# Reading a nanobody interface with RsfS, edit by edit

Our target is the bacterial ribosomal silencing factor RsfS: MFTRNVYNLNMSKSTILENYARMVTDIASENLGEEIVLLDTGEISLFSEFSILITGQTDRHLESLSQKIMREMKKSGNKIHHKEGSGKTGWILLDYFGLSVHILLDEKRNNYDLESLWSSAKEIVRIH

Our starting binder is this nanobody: EVQLVESGGGLVQAGGSLRLSCVASGITSGSFMMAWYRQPPGNERDWVATILYEFPKQADSVKGRFTVSRDNAKNTLYLQMNSLEPEDTATYYCWDNSNAIWGQGTLVTVSS

Computed backbone of the complex, before any changes:
Amino acid sequence: MFTRNVYNLNMSKSTILENYARMVTDIASENLGEEIVLLDTGEISLFSEFSILITGQTDRHLESLSQKIMREMKKSGNKIHHKEGSGKTGWILLDYFGLSVHILLDEKRNNYDLESLWSSAKEIVRIH
Amino acid sequence: EVQLVESGGGLVQAGGSLRLSCVASGITSGSFMMAWYRQPPGNERDWVATILYEFPKQADSVKGRFTVSRDNAKNTLYLQMNSLEPEDTATYYCWDNSNAIWGQGTLVTVSS
């Protein structure tokens, strides 16, 4: 018996969630998502420790990004908590209990300006 | 069956105030994202305000005069409209992003 402490060898819940958030940014990038940003919003949001913004180019692209992200998250054992919106609404929200993924058309992203709203959040990843 | 019912519209003098309500009936836990839109006579539906979780945002055209809020215990979305102008005359619609549905609208008429 050698393990010092299983908790210490397993990452904290926050670190585990950040790793999944980084996986989502990679999936988005590999599927031609643009202006991908991962923010630590834990000190400003009651609902999301991490928030991801992804710009898609068309209604169909938003749907494709969301489906790919949901598929890969499911394979990783992450059950989605809530999904809102569609390609036709121009803003899809995927909620994974502390991780919020926002997939938006450029118009919607500029209009709501979530980055300005969350300007005090720490930026962890930015992919253009 | 999910329905959104707006109320609180009416005729008001310029400079006056109204509070609109939108109640979700027949359903389920509320959406994370809800919004107000308005449709002036003869024009397209314009965005007015959105609340995402607890974070409200209002369109620049109504910033400082309109405030969106909600009461999750009552499944009710509100729009407080102050310093109303004749250009605010429109049918106001509630939008629930989770169910992708509109309410039937409530008419606001602002007389000069």

Numbering runs sequentially along each chain, without a special antibody scheme. The site spans the target's strands, including His82, Glu84, Trp91 and Asp95, its helices at Tyr112 and Leu117, and a loop carrying Ser45 and Phe47. The nanobody meets it with all three CDR loops and some framework.

Every structure and outcome here is a computed prediction about that interface, and nothing is measured. In each round we edit the nanobody and compare it with the working design, the best version so far.

## Round 1: Phe55Leu

We begin in CDR2 with Phe55Leu. The phenylalanine rests against the target's Ser45 and Leu117.

Against the target, this form is predicted to perform far worse than the working design, here the starting nanobody. No reliable pose emerges. Leucine keeps the hydrophobic character, so the likely loss is the ring's broad, flat surface.

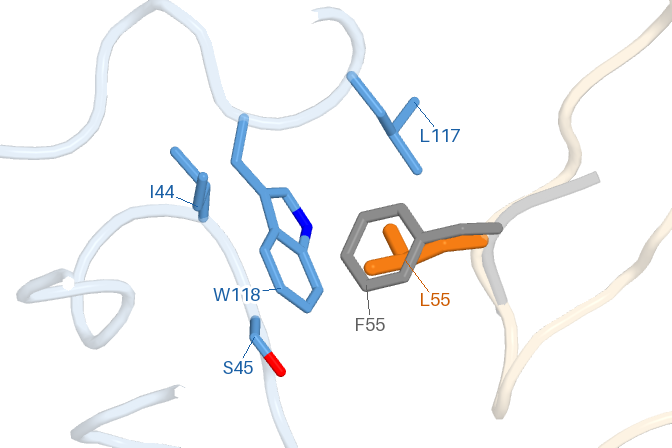
Phe55Leu near the target's Ile44, Ser45, Leu117 and Trp118, with the old side chain gray, the new one orange and target residues blue. The close-ups each come from a single predicted structure, whose polar contacts are dashed; only those that persist from model to model count as bonds in the text.

## Round 2: Ser31Asp

Consider Ser31Asp, in CDR1, where the serine hydrogen-bonds to the target's Glu84.

Predicted affinity is sharply lowered, and the binder has no dependable placement. Aspartate would put a negative charge beside a glutamate, so repulsion may contribute.

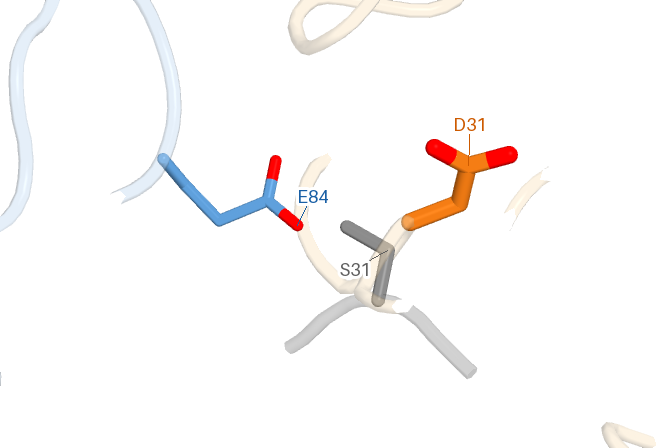
Ser31Asp beside the target's Glu84.

## Round 3: Phe32Tyr + Ser98Tyr

Now we pair Phe32Tyr with Ser98Tyr. In CDR1, Phe32 lies against the target's His81, His82, Glu84, Leu93 and Asp95, and its backbone hydrogen-bonds to Glu84. In CDR3, Ser98 touches Glu84.

With both in place, the binder is predicted to outperform the working design by a wide margin, and we carry both forward.

Tyr32 keeps those contacts except His81 and adds a hydrogen bond to Asp95, while Tyr98 covers His82 as well as Glu84. Tyrosine offers a ring for packing and a hydroxyl for polar partners, which plausibly suits this mixed surface. Since the edits arrive together, we cannot divide the credit.

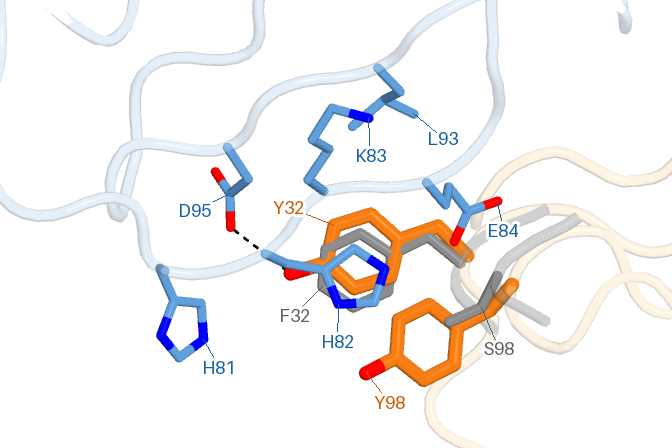
Phe32Tyr + Ser98Tyr with the target's His81, His82, Lys83, Glu84, Leu93 and Asp95.

## Round 4: Asn97Ala

Next comes Asn97Ala, in CDR3. The asparagine hydrogen-bonds to the target's Glu84.

In the model, this form grips the target less tightly than the working design. Alanine still touches Glu84 and makes a backbone hydrogen bond with the target's Gly85. New contacts appear elsewhere too, but they apparently cannot make up for the missing amide.

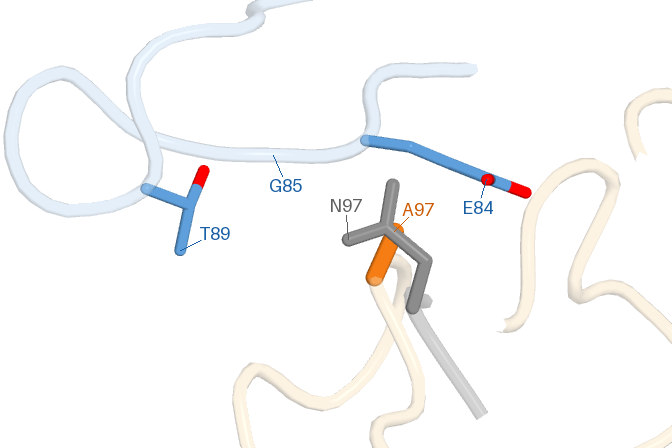
Asn97Ala with the target's Glu84, Gly85 and Thr89.

## Round 5: Met33Trp

Back in CDR1, we try Met33Trp. The methionine leans on the target's Trp91, and its backbone hydrogen-bonds to Glu84.

This form is predicted to perform far worse than the working design, with no trustworthy pose. A rigid indole may simply be too large for the space beside Trp91.

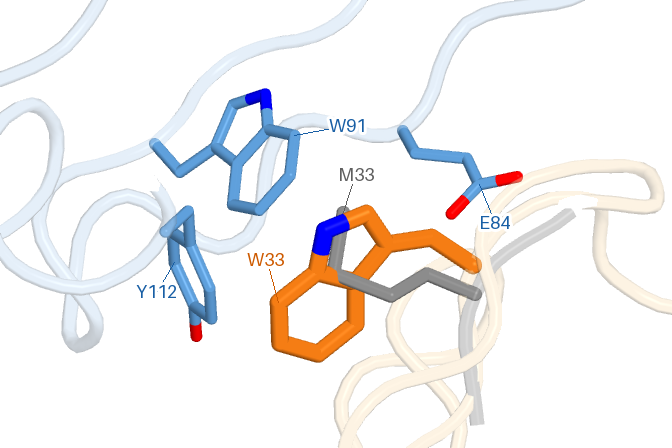
Met33Trp with the target's Glu84, Trp91 and Tyr112.

## Round 6: Tyr32Gly + Met33Trp

Consider Tyr32Gly + Met33Trp. Tyr32 spans the target's His82, Glu84, Leu93 and Asp95, while Met33 meets Glu84 and Trp91.

Modelled affinity falls far below the working design's, and the complex is again uncertain. Removing the neighboring ring does not rescue Trp33, which does comparable harm alone.

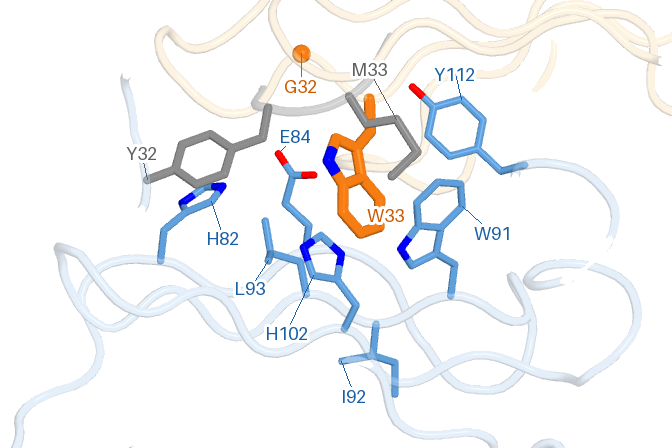
Tyr32Gly + Met33Trp with the target's His82, Glu84, Trp91, Leu93, His102 and Tyr112.

## Round 7: Ser31Leu

We turn to Ser31Leu. In the working design, this serine only brushes the target's Glu84.

With leucine in place, the binder is predicted to underperform the working design badly. Leucine also just brushes Glu84, so local contacts explain little. Farther away, the binder's Asn97 trades its bond to Glu84 for bonds to Gly85 and Thr89, and Phe55 loses the target's Trp118. Perhaps a larger residue here shifts how the nanobody sits.

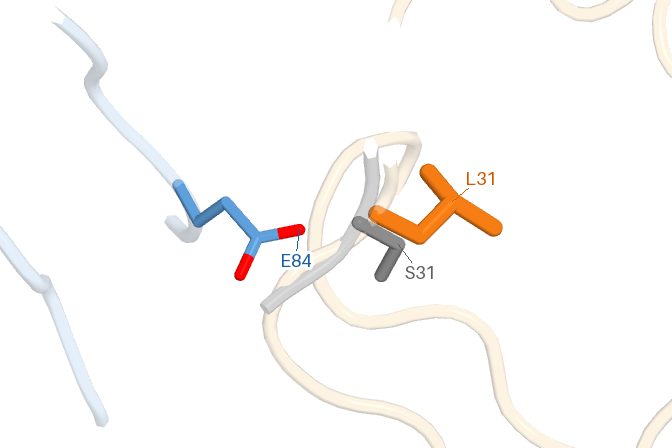
Ser31Leu beside the target's Glu84.

## Round 8: Gly30Asn + Ser31Gly

Staying in CDR1, we make Gly30Asn + Ser31Gly. Gly30 grazes the target's His82 and Glu84, and Ser31 grazes Glu84.

This form is expected to grip less tightly than the working design. Asn30 finds no lasting partner, while Gly31 lightly touches His82 and Glu84. Moving a glycine can change a loop's preferred shape, but the contacts offer no clear explanation.

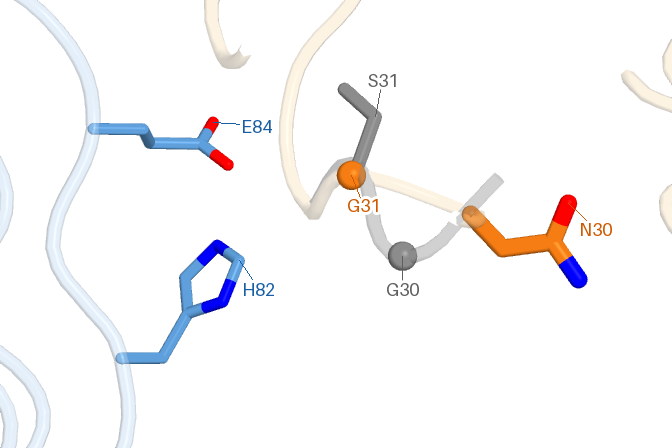
Gly30Asn + Ser31Gly with the target's His82 and Glu84.

## Round 9: Tyr32Gly + Thr50Lys

Here we combine Tyr32Gly with Thr50Lys. Tyr32 holds the target's strands around Glu84 and Asp95. Thr50, in CDR2, touches and hydrogen-bonds to the target's Tyr112.

The pair is predicted to perform far worse than the working design, and no convincing pose forms. We strip away a ring and put a long, charged chain against an aromatic residue; either could be responsible.

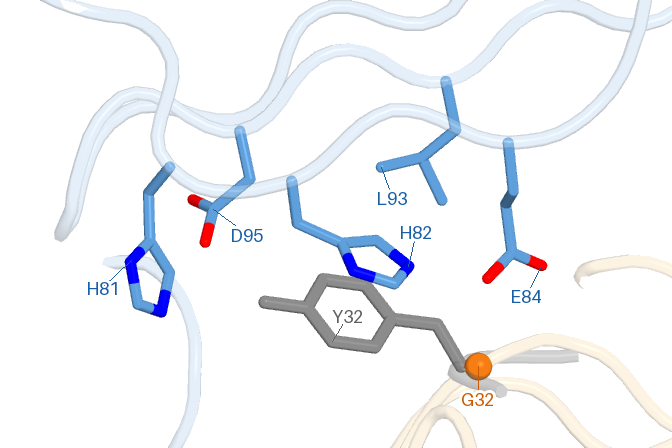
Tyr32Gly, overlaid on the earlier design's pose, with the target's His81, His82, Glu84, Leu93 and Asp95.

## Round 10: Met33Arg + Tyr98Gln

Consider Met33Arg + Tyr98Gln. Met33 sits against the target's Trp91, and Tyr98 against His82 and Glu84.

Computed affinity drops steeply relative to the working design, leaving the pose unresolved. Arginine may crowd Trp91, and glutamine lacks the ring that covers His82, but we cannot separate the effects.

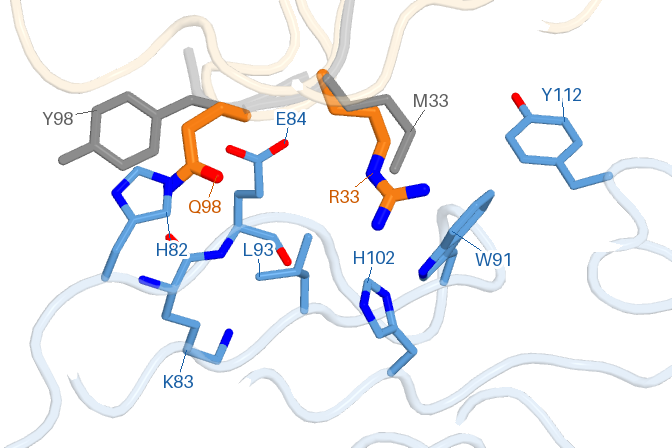
Met33Arg + Tyr98Gln, overlaid on the earlier design's pose, with the target's His82, Lys83, Glu84, Trp91 and Tyr112.

## Round 11: Tyr53Ile + Phe55Tyr

In CDR2, we try Tyr53Ile + Phe55Tyr. Tyr53 rests on the target's Phe47 and hydrogen-bonds to Ser100. Phe55 now contacts the target's Ser45 and Trp118.

With these edits, the binder is predicted to underperform the working design. Ile53 keeps Phe47 but cannot bond to Ser100. Tyr55 hydrogen-bonds to the backbone of Ile44 and Leu46, bonds through its own backbone to Tyr112, and lies against Phe47 and Leu117. Both it and the binder's Leu52 lack the earlier contact with Trp118, so the new bonds may come at the expense of packing.

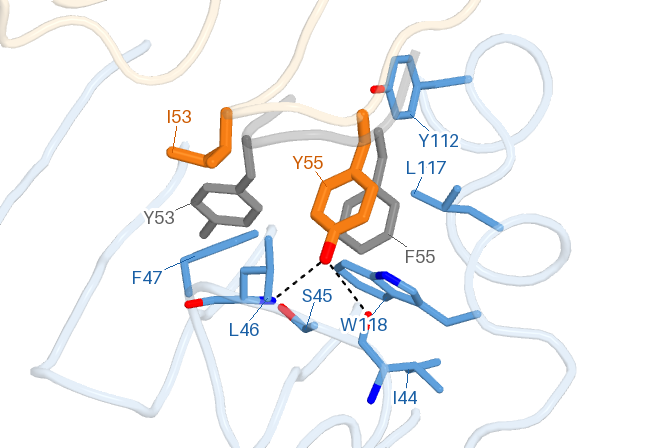
Tyr53Ile + Phe55Tyr with the target's Ile44, Ser45, Leu46, Phe47, Tyr112, Leu117 and Trp118.

## Round 12: Tyr53Arg + Tyr98Arg

Next is Tyr53Arg + Tyr98Arg. Tyr53 meets the target's Phe47 and Ser100, and Tyr98 meets His82 and Glu84.

The modelled grip is far looser than the working design's, with no settled pose. Although the site has acidic residues, positive charge seems a poor substitute for at least one of these rings.

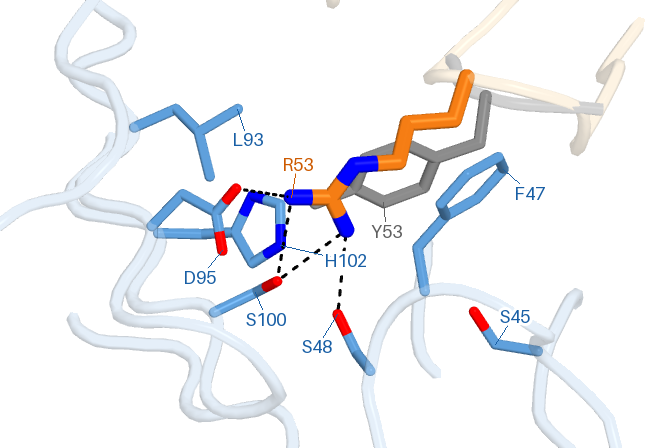
Tyr53Arg with the target's Ser45, Phe47, Ser48, Leu93, Asp95, Ser100 and His102.

## Round 13: Met33Phe + Tyr98Trp

Now take Met33Phe + Tyr98Trp, where the old side chains touch the target's Trp91 and its His82 and Glu84, respectively.

This form is predicted to perform far worse than the working design and cannot be placed reliably. Both edits add bulk. Crowding at position 33 would fit the Trp33 result, though Trp98 may also contribute.

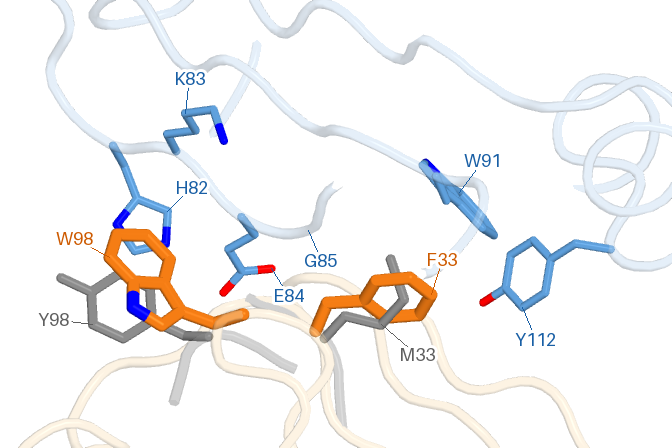
Met33Phe + Tyr98Trp with the target's His82, Lys83, Glu84, Gly85, Trp91 and Tyr112.

## Round 14: Tyr98Ala

Consider Tyr98Ala alone, removing the ring that lies on the target's His82 and Glu84.

Relative to the working design, predicted affinity is lowered. Alanine retains Glu84 but cannot reach His82, and the binder's Phe55 loses Trp118. This single edit suggests that the Tyr98 ring makes a contribution of its own.

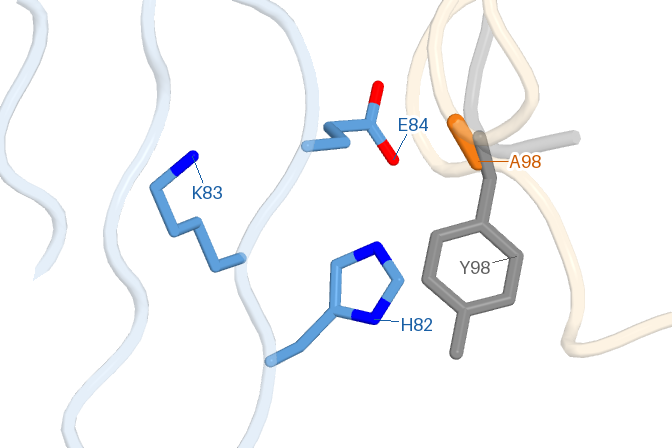
Tyr98Ala with the target's His82, Lys83 and Glu84.

## Round 15: Glu54Asp

We shorten a CDR2 side chain with Glu54Asp. The glutamate skims the target's loop from Ile44 to Phe47.

With aspartate in place, the binder is predicted to roughly match the working design, which we keep. Asp54 skims only Phe47. The charge is unchanged, and such faint contacts probably matter little.

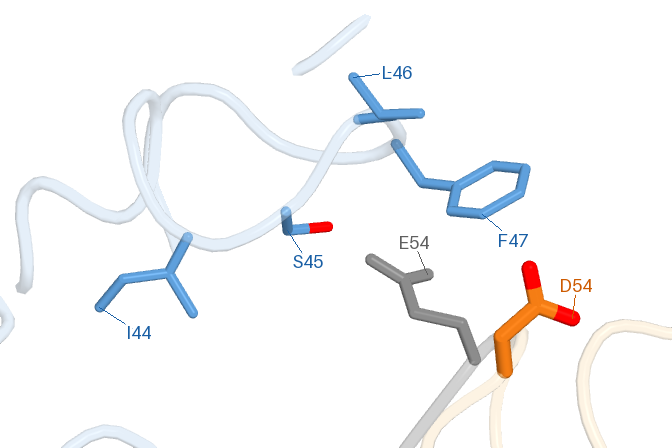
Glu54Asp with the target's Ile44, Ser45, Leu46 and Phe47.

## Round 16: Tyr53Thr + Tyr98Arg

We next pair Tyr53Thr with Tyr98Arg. Again, Tyr53 engages the target's Phe47 and Ser100, and Tyr98 its His82 and Glu84.

This form is computed to grip far less tightly than the working design, without a credible pose. Threonine has a hydroxyl but little reach. Since Arg98 also appears in round 12, it could account for both results.

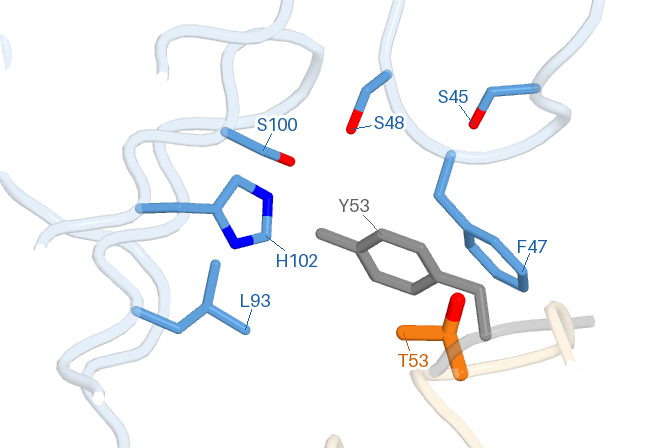
Tyr53Thr with the target's Ser45, Phe47, Ser48, Leu93, Ser100 and His102.

## Round 17: Tyr32Thr

Our next edit is Tyr32Thr. The tyrosine covers the target's His82, Glu84, Leu93 and Asp95, with hydrogen bonds to Glu84 and Asp95.

This form is predicted to perform far worse than the working design. Threonine keeps the backbone bond to Glu84, adds another bond to it and touches Leu93, but loses His82 and Asp95. The binder's Tyr53 picks up Asp95, while Asn97 lets go of Glu84. A hydroxyl apparently cannot replace the ring's coverage.

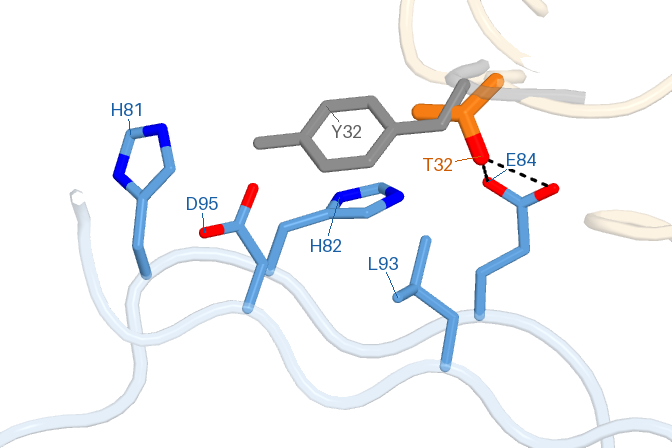
Tyr32Thr with the target's His81, His82, Glu84, Leu93 and Asp95.

## Round 18: Met33Ala

Consider Met33Ala. The methionine contacts the target's Trp91 and makes a backbone hydrogen bond to Glu84.

Predicted affinity is greatly raised, and this becomes the working design.

Alanine preserves both interactions. Around it, the binder's Thr50 reaches Trp91, Leu52 reaches Leu114, and framework Tyr37 hydrogen-bonds to Lys108, although Tyr53 loses its bond to Ser100. A smaller side chain probably lets the surfaces settle closer, which also fits the poor showing of every variant with Trp, Phe or Arg here.

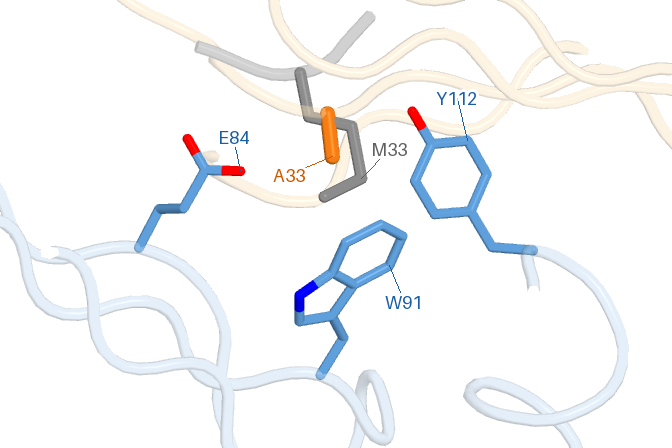
Met33Ala with the target's Glu84, Trp91 and Tyr112.

## Round 19: Asn97Phe

We return to CDR3 with Asn97Phe. Asn97 now hydrogen-bonds to the target's Glu84, Thr89 and the backbone of Trp91, and its own backbone pairs with Gly85.

With phenylalanine in place, the binder is predicted to fall far short of the working design, and its pose becomes uncertain. Like alanine, phenylalanine cannot supply the amide's hydrogen bonds, and its bulk probably makes matters worse.

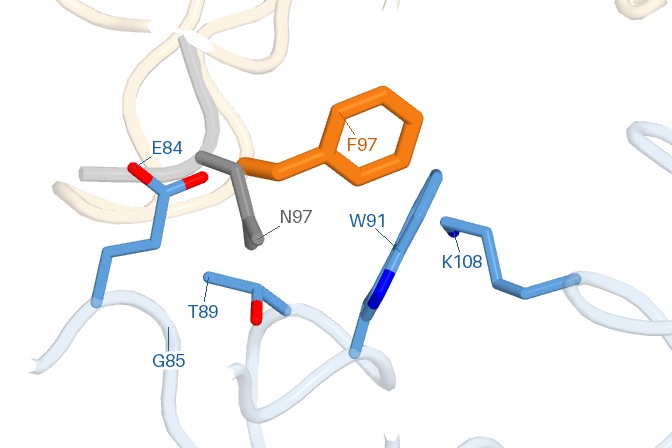
Asn97Phe, overlaid on the earlier design's pose, with the target's Glu84, Gly85, Thr89, Trp91 and Lys108.

## The resulting design

The best design overall carries Phe32Tyr + Met33Ala + Ser98Tyr. It is predicted to bind far better than the starting nanobody, with a confidently modelled interface.

Its sequence is: EVQLVESGGGLVQAGGSLRLSCVASGITSGSYAMAWYRQPPGNERDWVATILYEFPKQADSVKGRFTVSRDNAKNTLYLQMNSLEPEDTATYYCWDNYNAIWGQGTLVTVSS

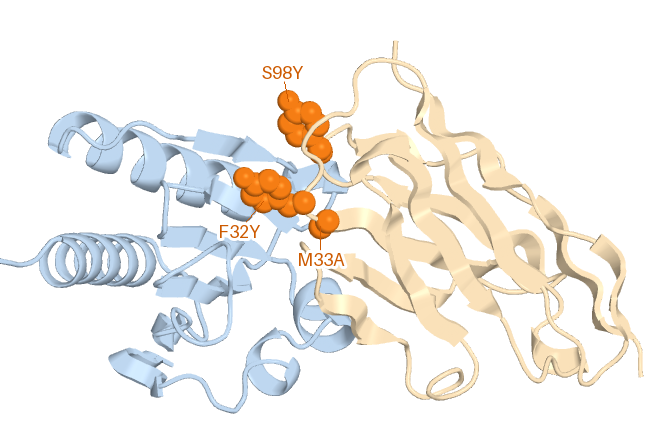
The whole final complex, with the target pale blue, the binder pale orange and the side chains that differ from the start as orange spheres.

## What RsfS wants from a binder

Along the target's strands, the predictions favor tyrosines at binder positions 32 and 98, both covering His82 and Glu84, with Tyr32 also bonding to Asp95. They favor a small alanine at 33, facing Trp91, and asparagine at 97 for its hydrogen bonds around Glu84 and Thr89.

Across the rest of the site, they favor keeping Phe55 against Ile44, Ser45, Leu117 and Trp118. Tyr53 on Phe47 and Thr50 on Trp91 and Tyr112 also look worth keeping, though neither is edited alone. The binder's Tyr37, Trp47, Leu52, Lys57 and Trp95 add contacts whose importance remains untested, while position 54 accepts either acidic residue.

The predictions advise against bulk at 33, against giving up the rings at 32, 55 and 98, and against nonpolar replacements at 97. They also favor leaving Ser31 alone, despite its faint contact. Above all, they favor a close fit, with rings where the target offers a broad surface and a small side chain beside its Trp91.